Target, a thiamine pyrophosphate-binding domain protein from Archaeoglobi: MILPGNASCHGCPITIAMKALDEVENPVVLMPASCSTVIAGIHPNSALKLPVVHVPFPSTPSVAAGMSRGYRKLGIKANVIAWMGDGAADISFAALKAVAERNEDVMVVVVDNEAFMNTGNQSSSSTPKYAKTTTDPAGKRENKRSVSLALIDYGYVATASVGYIRDLRRKMRKAGEKEGFRLLHIHCPCPPGWKFEAELTVEIARLAVQSLFWILWEKDSKFRISEISKKAYENRIPAEKYIKLQGRFRGIRKEEIEELEKSAVEEFEKLLKLEEVL

Starting minibinder, 93 residues: RFKFRVRFIRYENYTLVKASFSSYFGSVEDYRRAAEEIAELLSKRLGKKFTVDFLYVSRDGKNATFFLESDDYIVFIYINSNGDAVAVIFKAD

The predicted pose of the binder on its target:
Amino acid sequence: MILPGNASCHGCPITIAMKALDEVENPVVLMPASCSTVIAGIHPNSALKLPVVHVPFPSTPSVAAGMSRGYRKLGIKANVIAWMGDGAADISFAALKAVAERNEDVMVVVVDNEAFMNTGNQSSSSTPKYAKTTTDPAGKRENKRSVSLALIDYGYVATASVGYIRDLRRKMRKAGEKEGFRLLHIHCPCPPGWKFEAELTVEIARLAVQSLFWILWEKDSKFRISEISKKAYENRIPAEKYIKLQGRFRGIRKEEIEELEKSAVEEFEKLLKLEEVL
Amino acid sequence: RFKFRVRFIRYENYTLVKASFSSYFGSVEDYRRAAEEIAELLSKRLGKKFTVDFLYVSRDGKNATFFLESDDYIVFIYINSNGDAVAVIFKAD
């Protein structure tokens, strides 16, 4: 088995995200060597048919910037894409911020499965509080953090979900048409890592949005929350429906679910204020 | 062409279609043909034409996933080598 023992996400949610690259002209995708193991399971007659460059961890943002500058010097049109997980974004954050600060002509795609899934399901900054991981077997103690919010002031930044494919495609196409720094933060529920049945992957991604545990927005010249998330706020699905499907929350107390629910609503309300001023 | 039986199960936000094929699948082409037959069934039942895209096959070749799309629906099909398949049908956003 290609994914034994490392709790790596199956290729399905990642391949949904990769299919959105059909919206990007002249893509050149760079990804860490560890991601190549997951992609190697995508096999014949329909394998990924675009240039892929494997790079050492944690150099993906820096290599992407150098390649983009090289293509520009040679007069070659290319959309250089730094493809990484949320764990790699944590490790590479200094390089990622440097690339964003210089407004390098690079698209960054963060596939967020809320842990280091390829190396054994260790907690990342994206791992929600109370979720069990190999580094936090009793449940994570800290609130999750957002890499996309941390970089919101740099170029084009958007969140997306494999549960809302047309919104994802639109944002991917828009990012591909822009120049300078672009970041797309894609929620990708991981069946083995989160402990749920694979056929529920898209439903869980949709429940994350409907419960406000994942908020869809984009920052172009202005910050805007997607209508999907505004409707989710008005008709919010209880957090319990999202949380209880996931074995990583086994043993979570009702009070802890209520805490997470309150935090999700408060985060949305902060983003509403941000929409008025940013 | 494969012989198969199907069962529809409706939920509030999605519909499951469980299919049982009477064949073993030994290649990506077998999986694709099975997915295309499910897509044809769904086209007739839903009155929509679906595109069929291969997404994933496991390293041992025993599981495959397909993506189907029409104007109104998005479908994911999970198929194993024993001929068991689940299609998960969502309304498009």
């Amino acid at each position: 088995m290609i994914l034994p023992g490392n709790a790596s996400c199956h290729g399905c949610p990642i391949t949904i995200a990769m299919k959105a690259l059909d919206e990007v002209e002249n893509p050149v995708v760079l990804m860490p060597a560890s991601c190549s193991t997951v992609i190697a399971g995508i096999h014949p007659n329909s394998a990924l048919k675009l240039p892929v460059v494997h790079v050492p961890f944690p150099s993906t943002p820096s290599v992407a910037a150098g390649m983009s500058r090289g293509y520009r010097k040679l007069g070659i049109k290319a959309n250089v894409i730094a493809w990484m997980g949320d764990g790699a974004a944590d490790i590479s954050f200094a390089a990622l911020k440097a690339v964003a600060e210089r407004n390098e002509d690079v698209m960054v795609v963060v596939v967020d499965n809320e842990a280091f899934m390829n190396t054994g399901n260790q907690s990342s900054s994206s791992t929600p509080k109370y979720a069990k991981t190999t580094t936090d077997p009793a449940g994570k103690r800290e609130n999750k953090r957002s890499v996309s919010l941390a970089l919101i002031d740099y170029g084009y930044v958007a969140t997306a979900s494999v549960g809302y494919i047309r919104d994802l495609r639109r944002k991917m196409r828009k990012a591909g048409e822009k120049e300078g720094f672009r970041l797309l933060h894609i929620h990708c529920p991981c069946p083995p890592g989160w402990k749920f049945e694979a056929e529920l992957t898209v439903e869980i991604a949709r429940l994350a949005v409907q419960s406000l545990f994942w908020i869809l927005w984009e920052k172009d010249s202005k910050f805007r929350i997607s209508e999907i998330s505004k409707k989710a706020y008005e008709n919010r699905i209880p957090a319990e429906k999202y949380i209880k499907l996931q074995g990583r929350f086994r043993g979570i107390r009702k009070e802890e679910i209520e805490e997470l629910e309150k935090s999700a609503v408060e985060e949305f309300e902060k983003l509403l204020k941000l929409e008025e001023v940013l | 062409r494969f012989k198969f039986r199907v069962r529809f199960i409706r939920y509030e936000n999605y519909t499951l279609v469980k299919a049982s094929f009477s064949s073993y699948f030994g290649s990506v082409e077998d999986y694709r043909r099975a997915a295309e037959e499910i897509a044809e069934l769904l086209s007739k039942r839903l009155g929509k034409k679906f595109t069929v895209d291969f997404l994933y096959v496991s390293r041992d070749g025993k599981n495959a996933t397909f993506f189907l799309e029409s104007d109104d629906y998005i479908v994911f099909i999970y198929i194993n080598s024993n001929g068991d398949a689940v299609a998960v049908i969502f309304k498009a956003d």

The site combines hydrophobic helical surface (target Ile16, Ile165 and Val202) with basic residues (Lys19, Arg166, Arg169 and Arg206), the acidic Glu199 and Glu203, and a loop around Cys12. The binder covers it with a sheet bearing Tyr56, Phe67, Phe76, Tyr78 and Phe90, while its Asp53 and Glu69 form salt bridges. All structures and outcomes here are computed predictions, and none has been verified by experiment.

Each candidate is built on, and compared with, the best design so far, the incumbent.

## Candidate 1: Leu55Tyr

Leu55Tyr gives a large predicted loss. Binder Leu55, on strand 3, lightly brushes target Thr15, Ile16, Lys19 and Ile42. Tyrosine instead grazes His43 and Asn45, and the binder shifts, bringing its Phe54 against Thr15 and Lys19. The ring probably fits poorly in leucine's space.

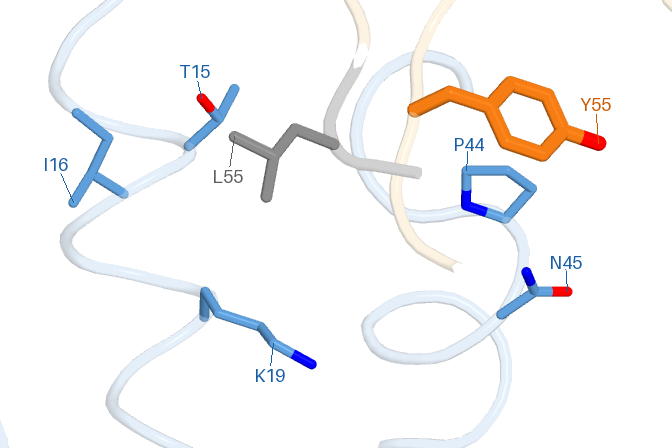
Leu55Tyr near target Thr15, Ile16, Lys19 and Asn45, with the old side chain gray, the new one orange and target residues blue. Only one of the repeated predictions is pictured each time, with dashes for its possible hydrogen bonds; the text goes by what most predictions agree on, which may be fewer bonds.

## Candidate 2: Leu16Gly

Leu16Gly brings a predicted gain and becomes the incumbent. Neither residue at this strand 2 position keeps a contact with the target. Elsewhere, binder Asn13 now rests against target Glu203, while binder Val88 leaves Glu199. Glycine may let the sheet settle differently, but the contacts offer no clear explanation.

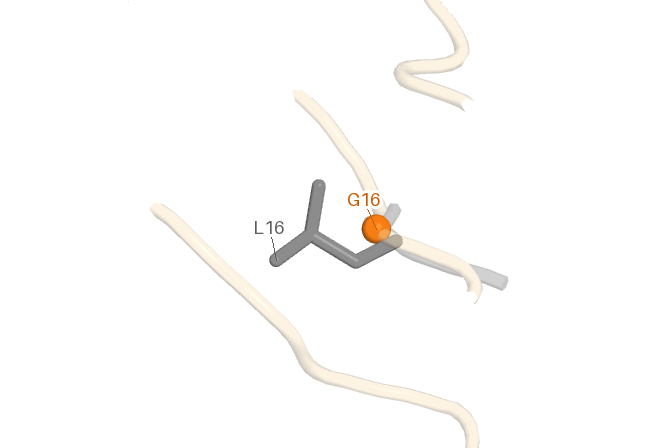
Leu16Gly, with no target residue near enough to draw.

## Candidate 3: Val17Leu and Phe76Tyr

Together, Val17Leu and Phe76Tyr yield a predicted gain, and both are carried forward. Binder position 17 stays out of contact. On strand 5, Phe76 lies against target Ile16, Ile165 and Val202; tyrosine keeps Ile16 and Val202, and binder Ile74 takes up Ile165. Binder Asp93 gives up its backbone hydrogen bonds to Ile165 and Arg166. An aromatic ring suits this aliphatic patch, but neither mutation can be credited alone.

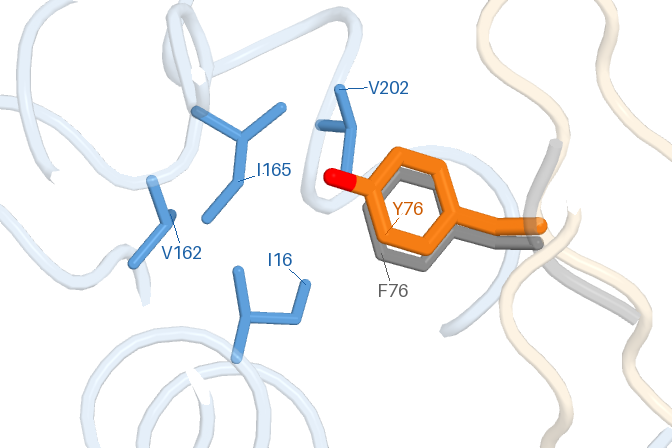
Phe76Tyr among target Ile16, Val162, Ile165 and Val202.

## Candidate 4: Leu55Phe and Phe67Ser

A predicted loss follows from Leu55Phe with Phe67Ser. Binder position 55 trades target Lys19 for Pro4. On strand 4, Phe67 covers Lys19 and Ile165, whereas the small, polar serine holds neither. The binder moves, and new contacts from its Asp53 to target Arg169 and its Phe54 to Ile16 and Lys19 apparently fail to compensate. Either mutation could be responsible.

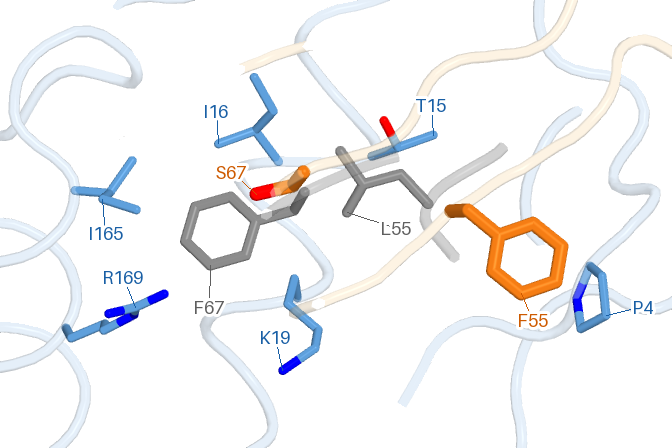
Leu55Phe and Phe67Ser with target Pro4, Ile16, Lys19 and Ile165.

## Candidate 5: Leu55Met and Phe90Gln

Pairing Leu55Met with Phe90Gln also produces a predicted loss. Methionine keeps target Lys19, adds Thr15 and Ile16, and makes a backbone hydrogen bond to His43. On strand 6, however, glutamine only skims the surface where Phe90 lies across target Val202, Glu203 and Arg206. Binder Tyr78 also comes off Cys12, Ala198 and Glu199. The lost aromatic packing is the likelier cause, though neither mutation is tried separately.

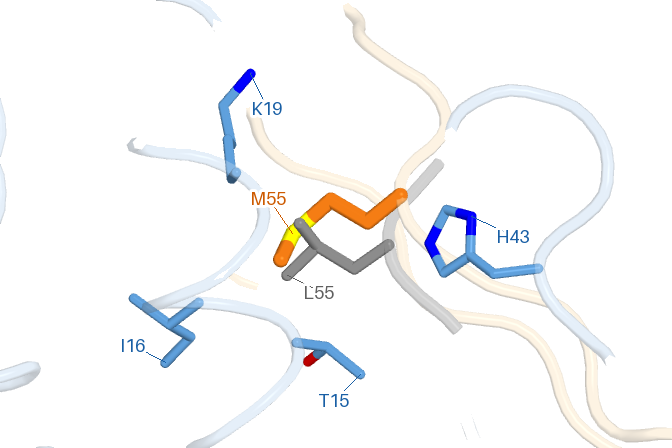
Leu55Met beside target Thr15, Ile16, Lys19 and His43.

## Candidate 6: Tyr56Phe and Tyr78Glu

With Tyr56Phe and Tyr78Glu, the predicted loss is large. Binder Tyr56 rests on target Cys9 and Thr15, but phenylalanine finds no lasting partner in the shifted pose. Tyr78 spans target Cys12, Ala198 and Glu199, while glutamate scarcely reaches Cys12, and binder Val86 loses Glu199 too. Replacing a broad ring with a negative charge near Glu199 plausibly hurts, although the missing Tyr56 hydroxyl may contribute.

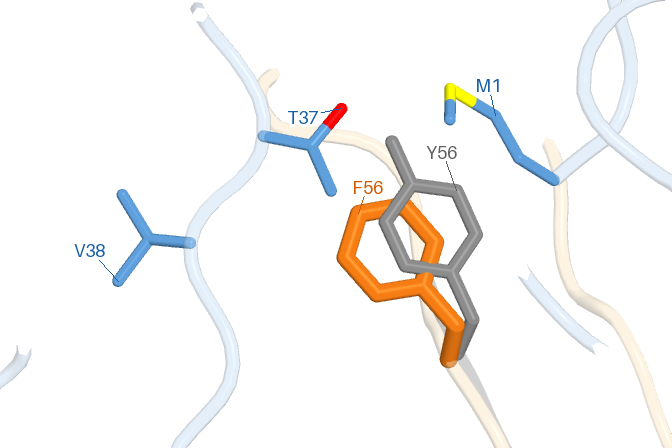
Tyr56Phe, with the old binder laid onto the new pose, near target Met1, Thr37 and Val38.

## Candidate 7: Phe54Ile and Ala92Arg

Phe54Ile plus Ala92Arg comes out as a predicted loss. Binder position 54 has no stable contact before or after. Ala92, in the terminal loop, sits against target Arg166; arginine still touches it but brings positive charge close to both Arg166 and Arg169. Binder Asp71 also loses its backbone hydrogen bond to Arg166. Repulsion is a reasonable reading, though an indirect effect of Ile54 remains possible.

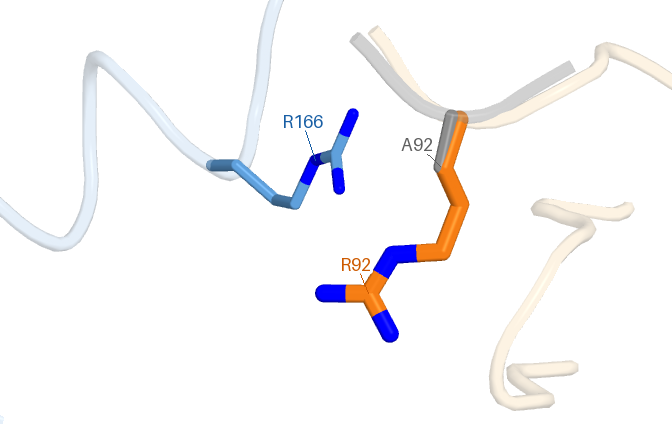
Ala92Arg next to target Arg166.

## Candidate 8: Asn63Glu

Asn63Glu leaves the prediction essentially unchanged, so the incumbent stays. Binder Asn63, on strand 4, has no regular partner, whereas glutamate leans on target His10. The pose shifts and binder Tyr78 leaves target Cys12. An added contact evidently need not improve a design.

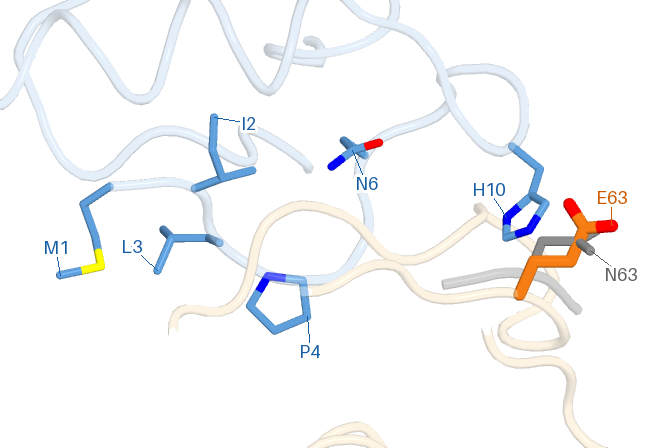
Asn63Glu near target Ile2, Pro4, Asn6 and His10.

## Candidate 9: Leu55Phe and Arg59Lys

Combining Leu55Phe and Arg59Lys leads to a large predicted loss. Binder position 55 swaps target Lys19 for His43, and loop position 59 exchanges a glancing contact with Ile42 for one with Ser8. As the binder shifts, its Phe54 replaces Phe67 on Lys19, and its Asn63 and Tyr78 meet His10. Arg59Lys preserves charge, so suspicion falls on position 55, where every aromatic replacement so far accompanies a displaced pose.

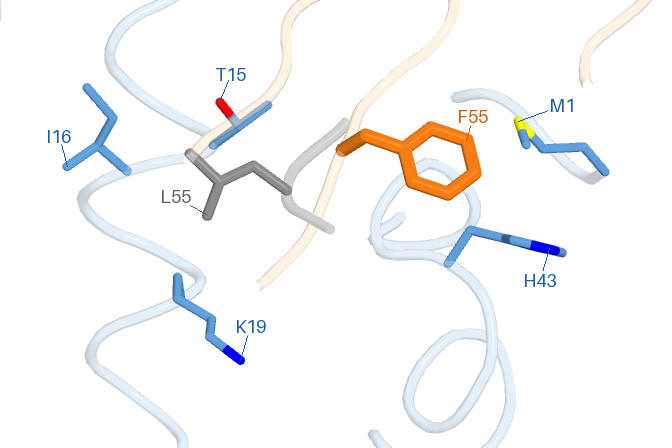
Leu55Phe with target Thr15, Ile16, Lys19 and His43.

## Candidate 10: Tyr76Phe and Asp93Glu

Tyr76Phe with Asp93Glu registers a predicted loss. Phenylalanine regains target Ile165 alongside Ile16 and Val202. At the binder's C-terminus, glutamate keeps aspartate's packing on Tyr164 and salt bridge to Arg206, adding backbone hydrogen bonds with Arg166 and Asp167. The pose shifts and binder Tyr78 leaves Cys12, but the contacts do not readily explain the result. Since this partly reverses candidate 3, it hints that tyrosine is preferred at 76.

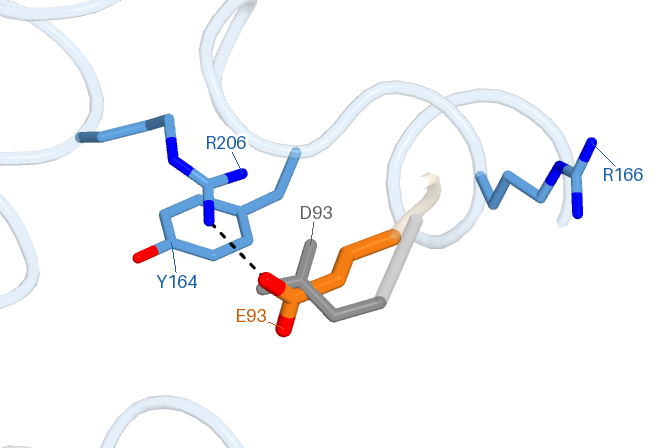
Asp93Glu among target Tyr164, Arg166 and Arg206.

## Candidate 11: Glu69Met and Asp71Ser

The predicted loss from Glu69Met and Asp71Ser is large. In the incumbent, binder Glu69 on strand 4 forms salt bridges with target Arg166 and Arg169, and Asp71 in the following loop makes a backbone hydrogen bond to Arg166. The mutant cannot be placed reliably, so its contacts are unknown. Removing negative charge opposite these arginines probably costs the binder an anchor.

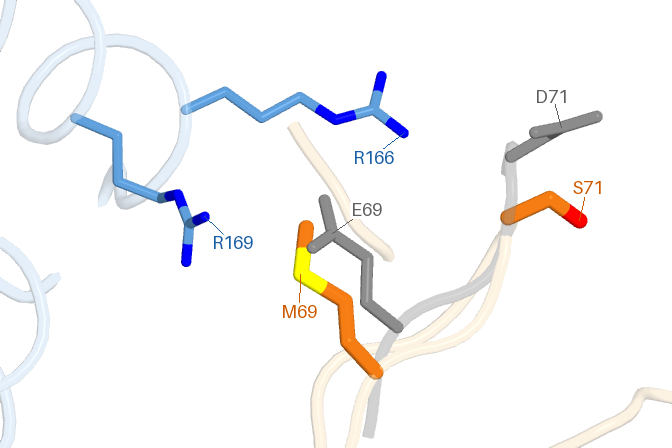
Glu69Met and Asp71Ser with target Arg166 and Arg169.

## Candidate 12: Phe90Tyr and Asp93Glu

Phe90Tyr and Asp93Glu make no appreciable predicted difference, and neither is kept. Tyrosine preserves the packing on target Val202 and Arg206 and hydrogen-bonds to Glu203, including its backbone. Glu93 holds Tyr164 and Arg206 as aspartate does. The pose shifts and binder Tyr78 again leaves Cys12. That Glu93 is tolerated here points tentatively to Tyr76Phe as the cost in candidate 10.

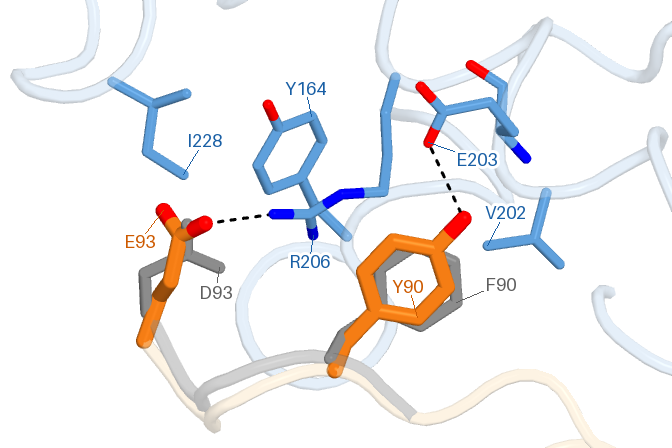
Phe90Tyr and Asp93Glu with target Tyr164, Val202, Glu203 and Arg206.

## Candidate 13: Glu69Trp and Asp84Ile

Glu69Trp alongside Asp84Ile results in a large predicted loss. Again, no trustworthy pose emerges. Binder Asp84, on strand 6, has no lasting target contact in the incumbent, whereas Glu69 pairs with target Arg166 and Arg169, which tryptophan cannot do through salt bridges. Candidate 11 also removes Glu69, making its charge the leading explanation, although both carry a second mutation.

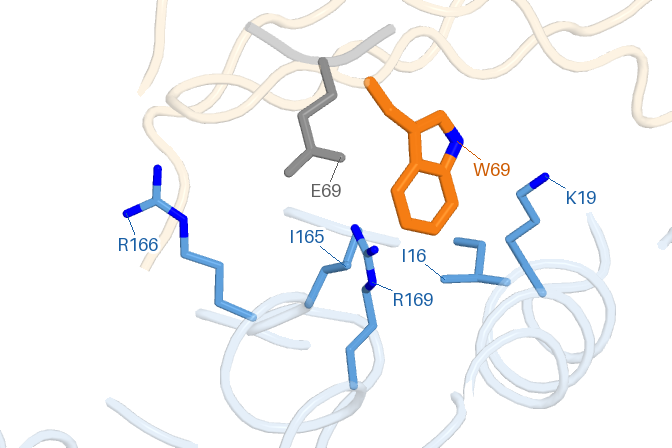
Glu69Trp near target Lys19, Ile165, Arg166 and Arg169.

## Candidate 14: Asp71Asn and Phe90Tyr

For Asp71Asn with Phe90Tyr, the prediction holds level and the incumbent remains. Binder Asn71 retains the backbone hydrogen bond to target Arg166, suggesting that charge at 71 is dispensable and strengthening the case for Glu69. Tyr90 again lies on Val202 and Arg206 and hydrogen-bonds to Glu203, without evident benefit over phenylalanine.

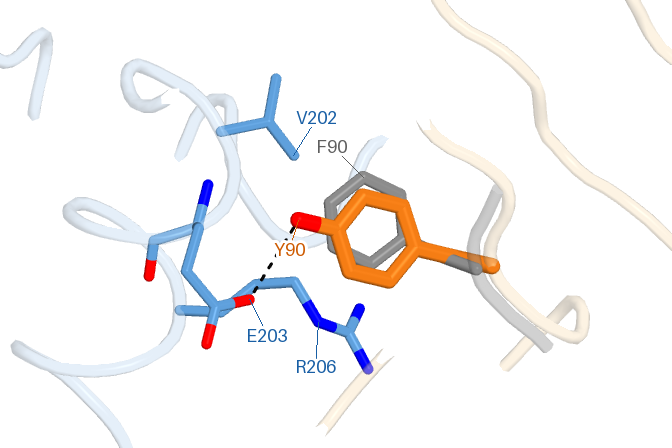
Phe90Tyr against target Val202, Glu203 and Arg206.

## Candidate 15: Ser20Arg and Ile74Val

Ser20Arg and Ile74Val deliver a predicted gain and are both kept. Binder position 20, on strand 2, stays out of contact. On strand 5, Ile74 presses on target Ile165, which the shorter valine only brushes. The pose shifts, binder Asn63 meets target His10, and Tyr78 leaves Cys12. Less bulk may let the sheet reseat, but the contacts do not establish which mutation helps or why.

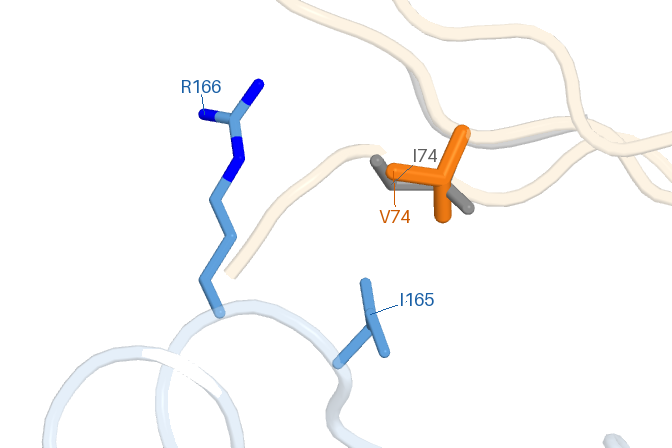
Ile74Val beside target Ile165 and Arg166.

## The resulting design

Candidate 15 is the best overall, carrying Leu16Gly, Val17Leu, Ser20Arg, Ile74Val and Phe76Tyr. It shows a large predicted gain over the start, with a confidently modelled interface.

Final sequence: RFKFRVRFIRYENYTGLKARFSSYFGSVEDYRRAAEEIAELLSKRLGKKFTVDFLYVSRDGKNATFFLESDDYVVYIYINSNGDAVAVIFKAD

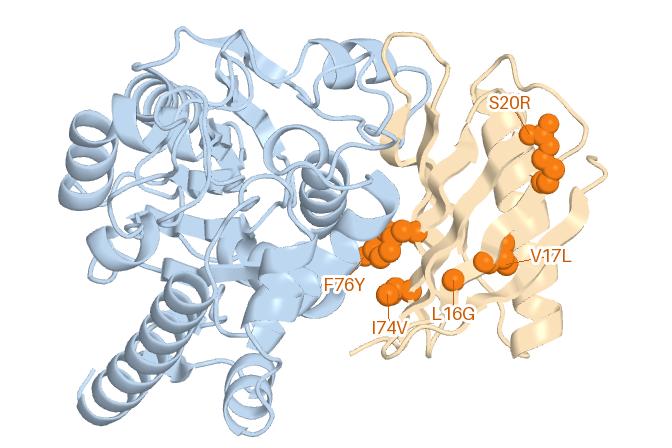
The final complex, with the target pale blue, the binder pale orange and side chains that differ from the start as orange spheres.

## What this target wants

The predictions favor an aromatic sheet face: binder Tyr56 on target His10, Gly11 and Thr15, Phe67 on Ile165, Tyr76 on Ile16 and Val202, Tyr78 on His10, Ala198 and Glu199, and phenylalanine or tyrosine at 90 across Val202, Glu203 and Arg206. Leucine is the best-supported choice at 55, against Thr15 and Lys19.

They also favor acids opposite the target's basic residues, above all Glu69 facing Arg166 and Arg169. Binder Asp53 pairs with Lys19 and Glu12 with Lys241, though neither is varied, and either acid at 93 can reach Arg206. Small residues serve at 16, away from the target, and at 92, against Arg166.

The predictions argue against an aromatic at 55, a positive charge at 92, a hydrophobic replacement for Glu69, and polar residues in place of the rings at 67, 78 or 90. Most of these lessons come from paired mutations, so the assignments to individual positions remain inferences.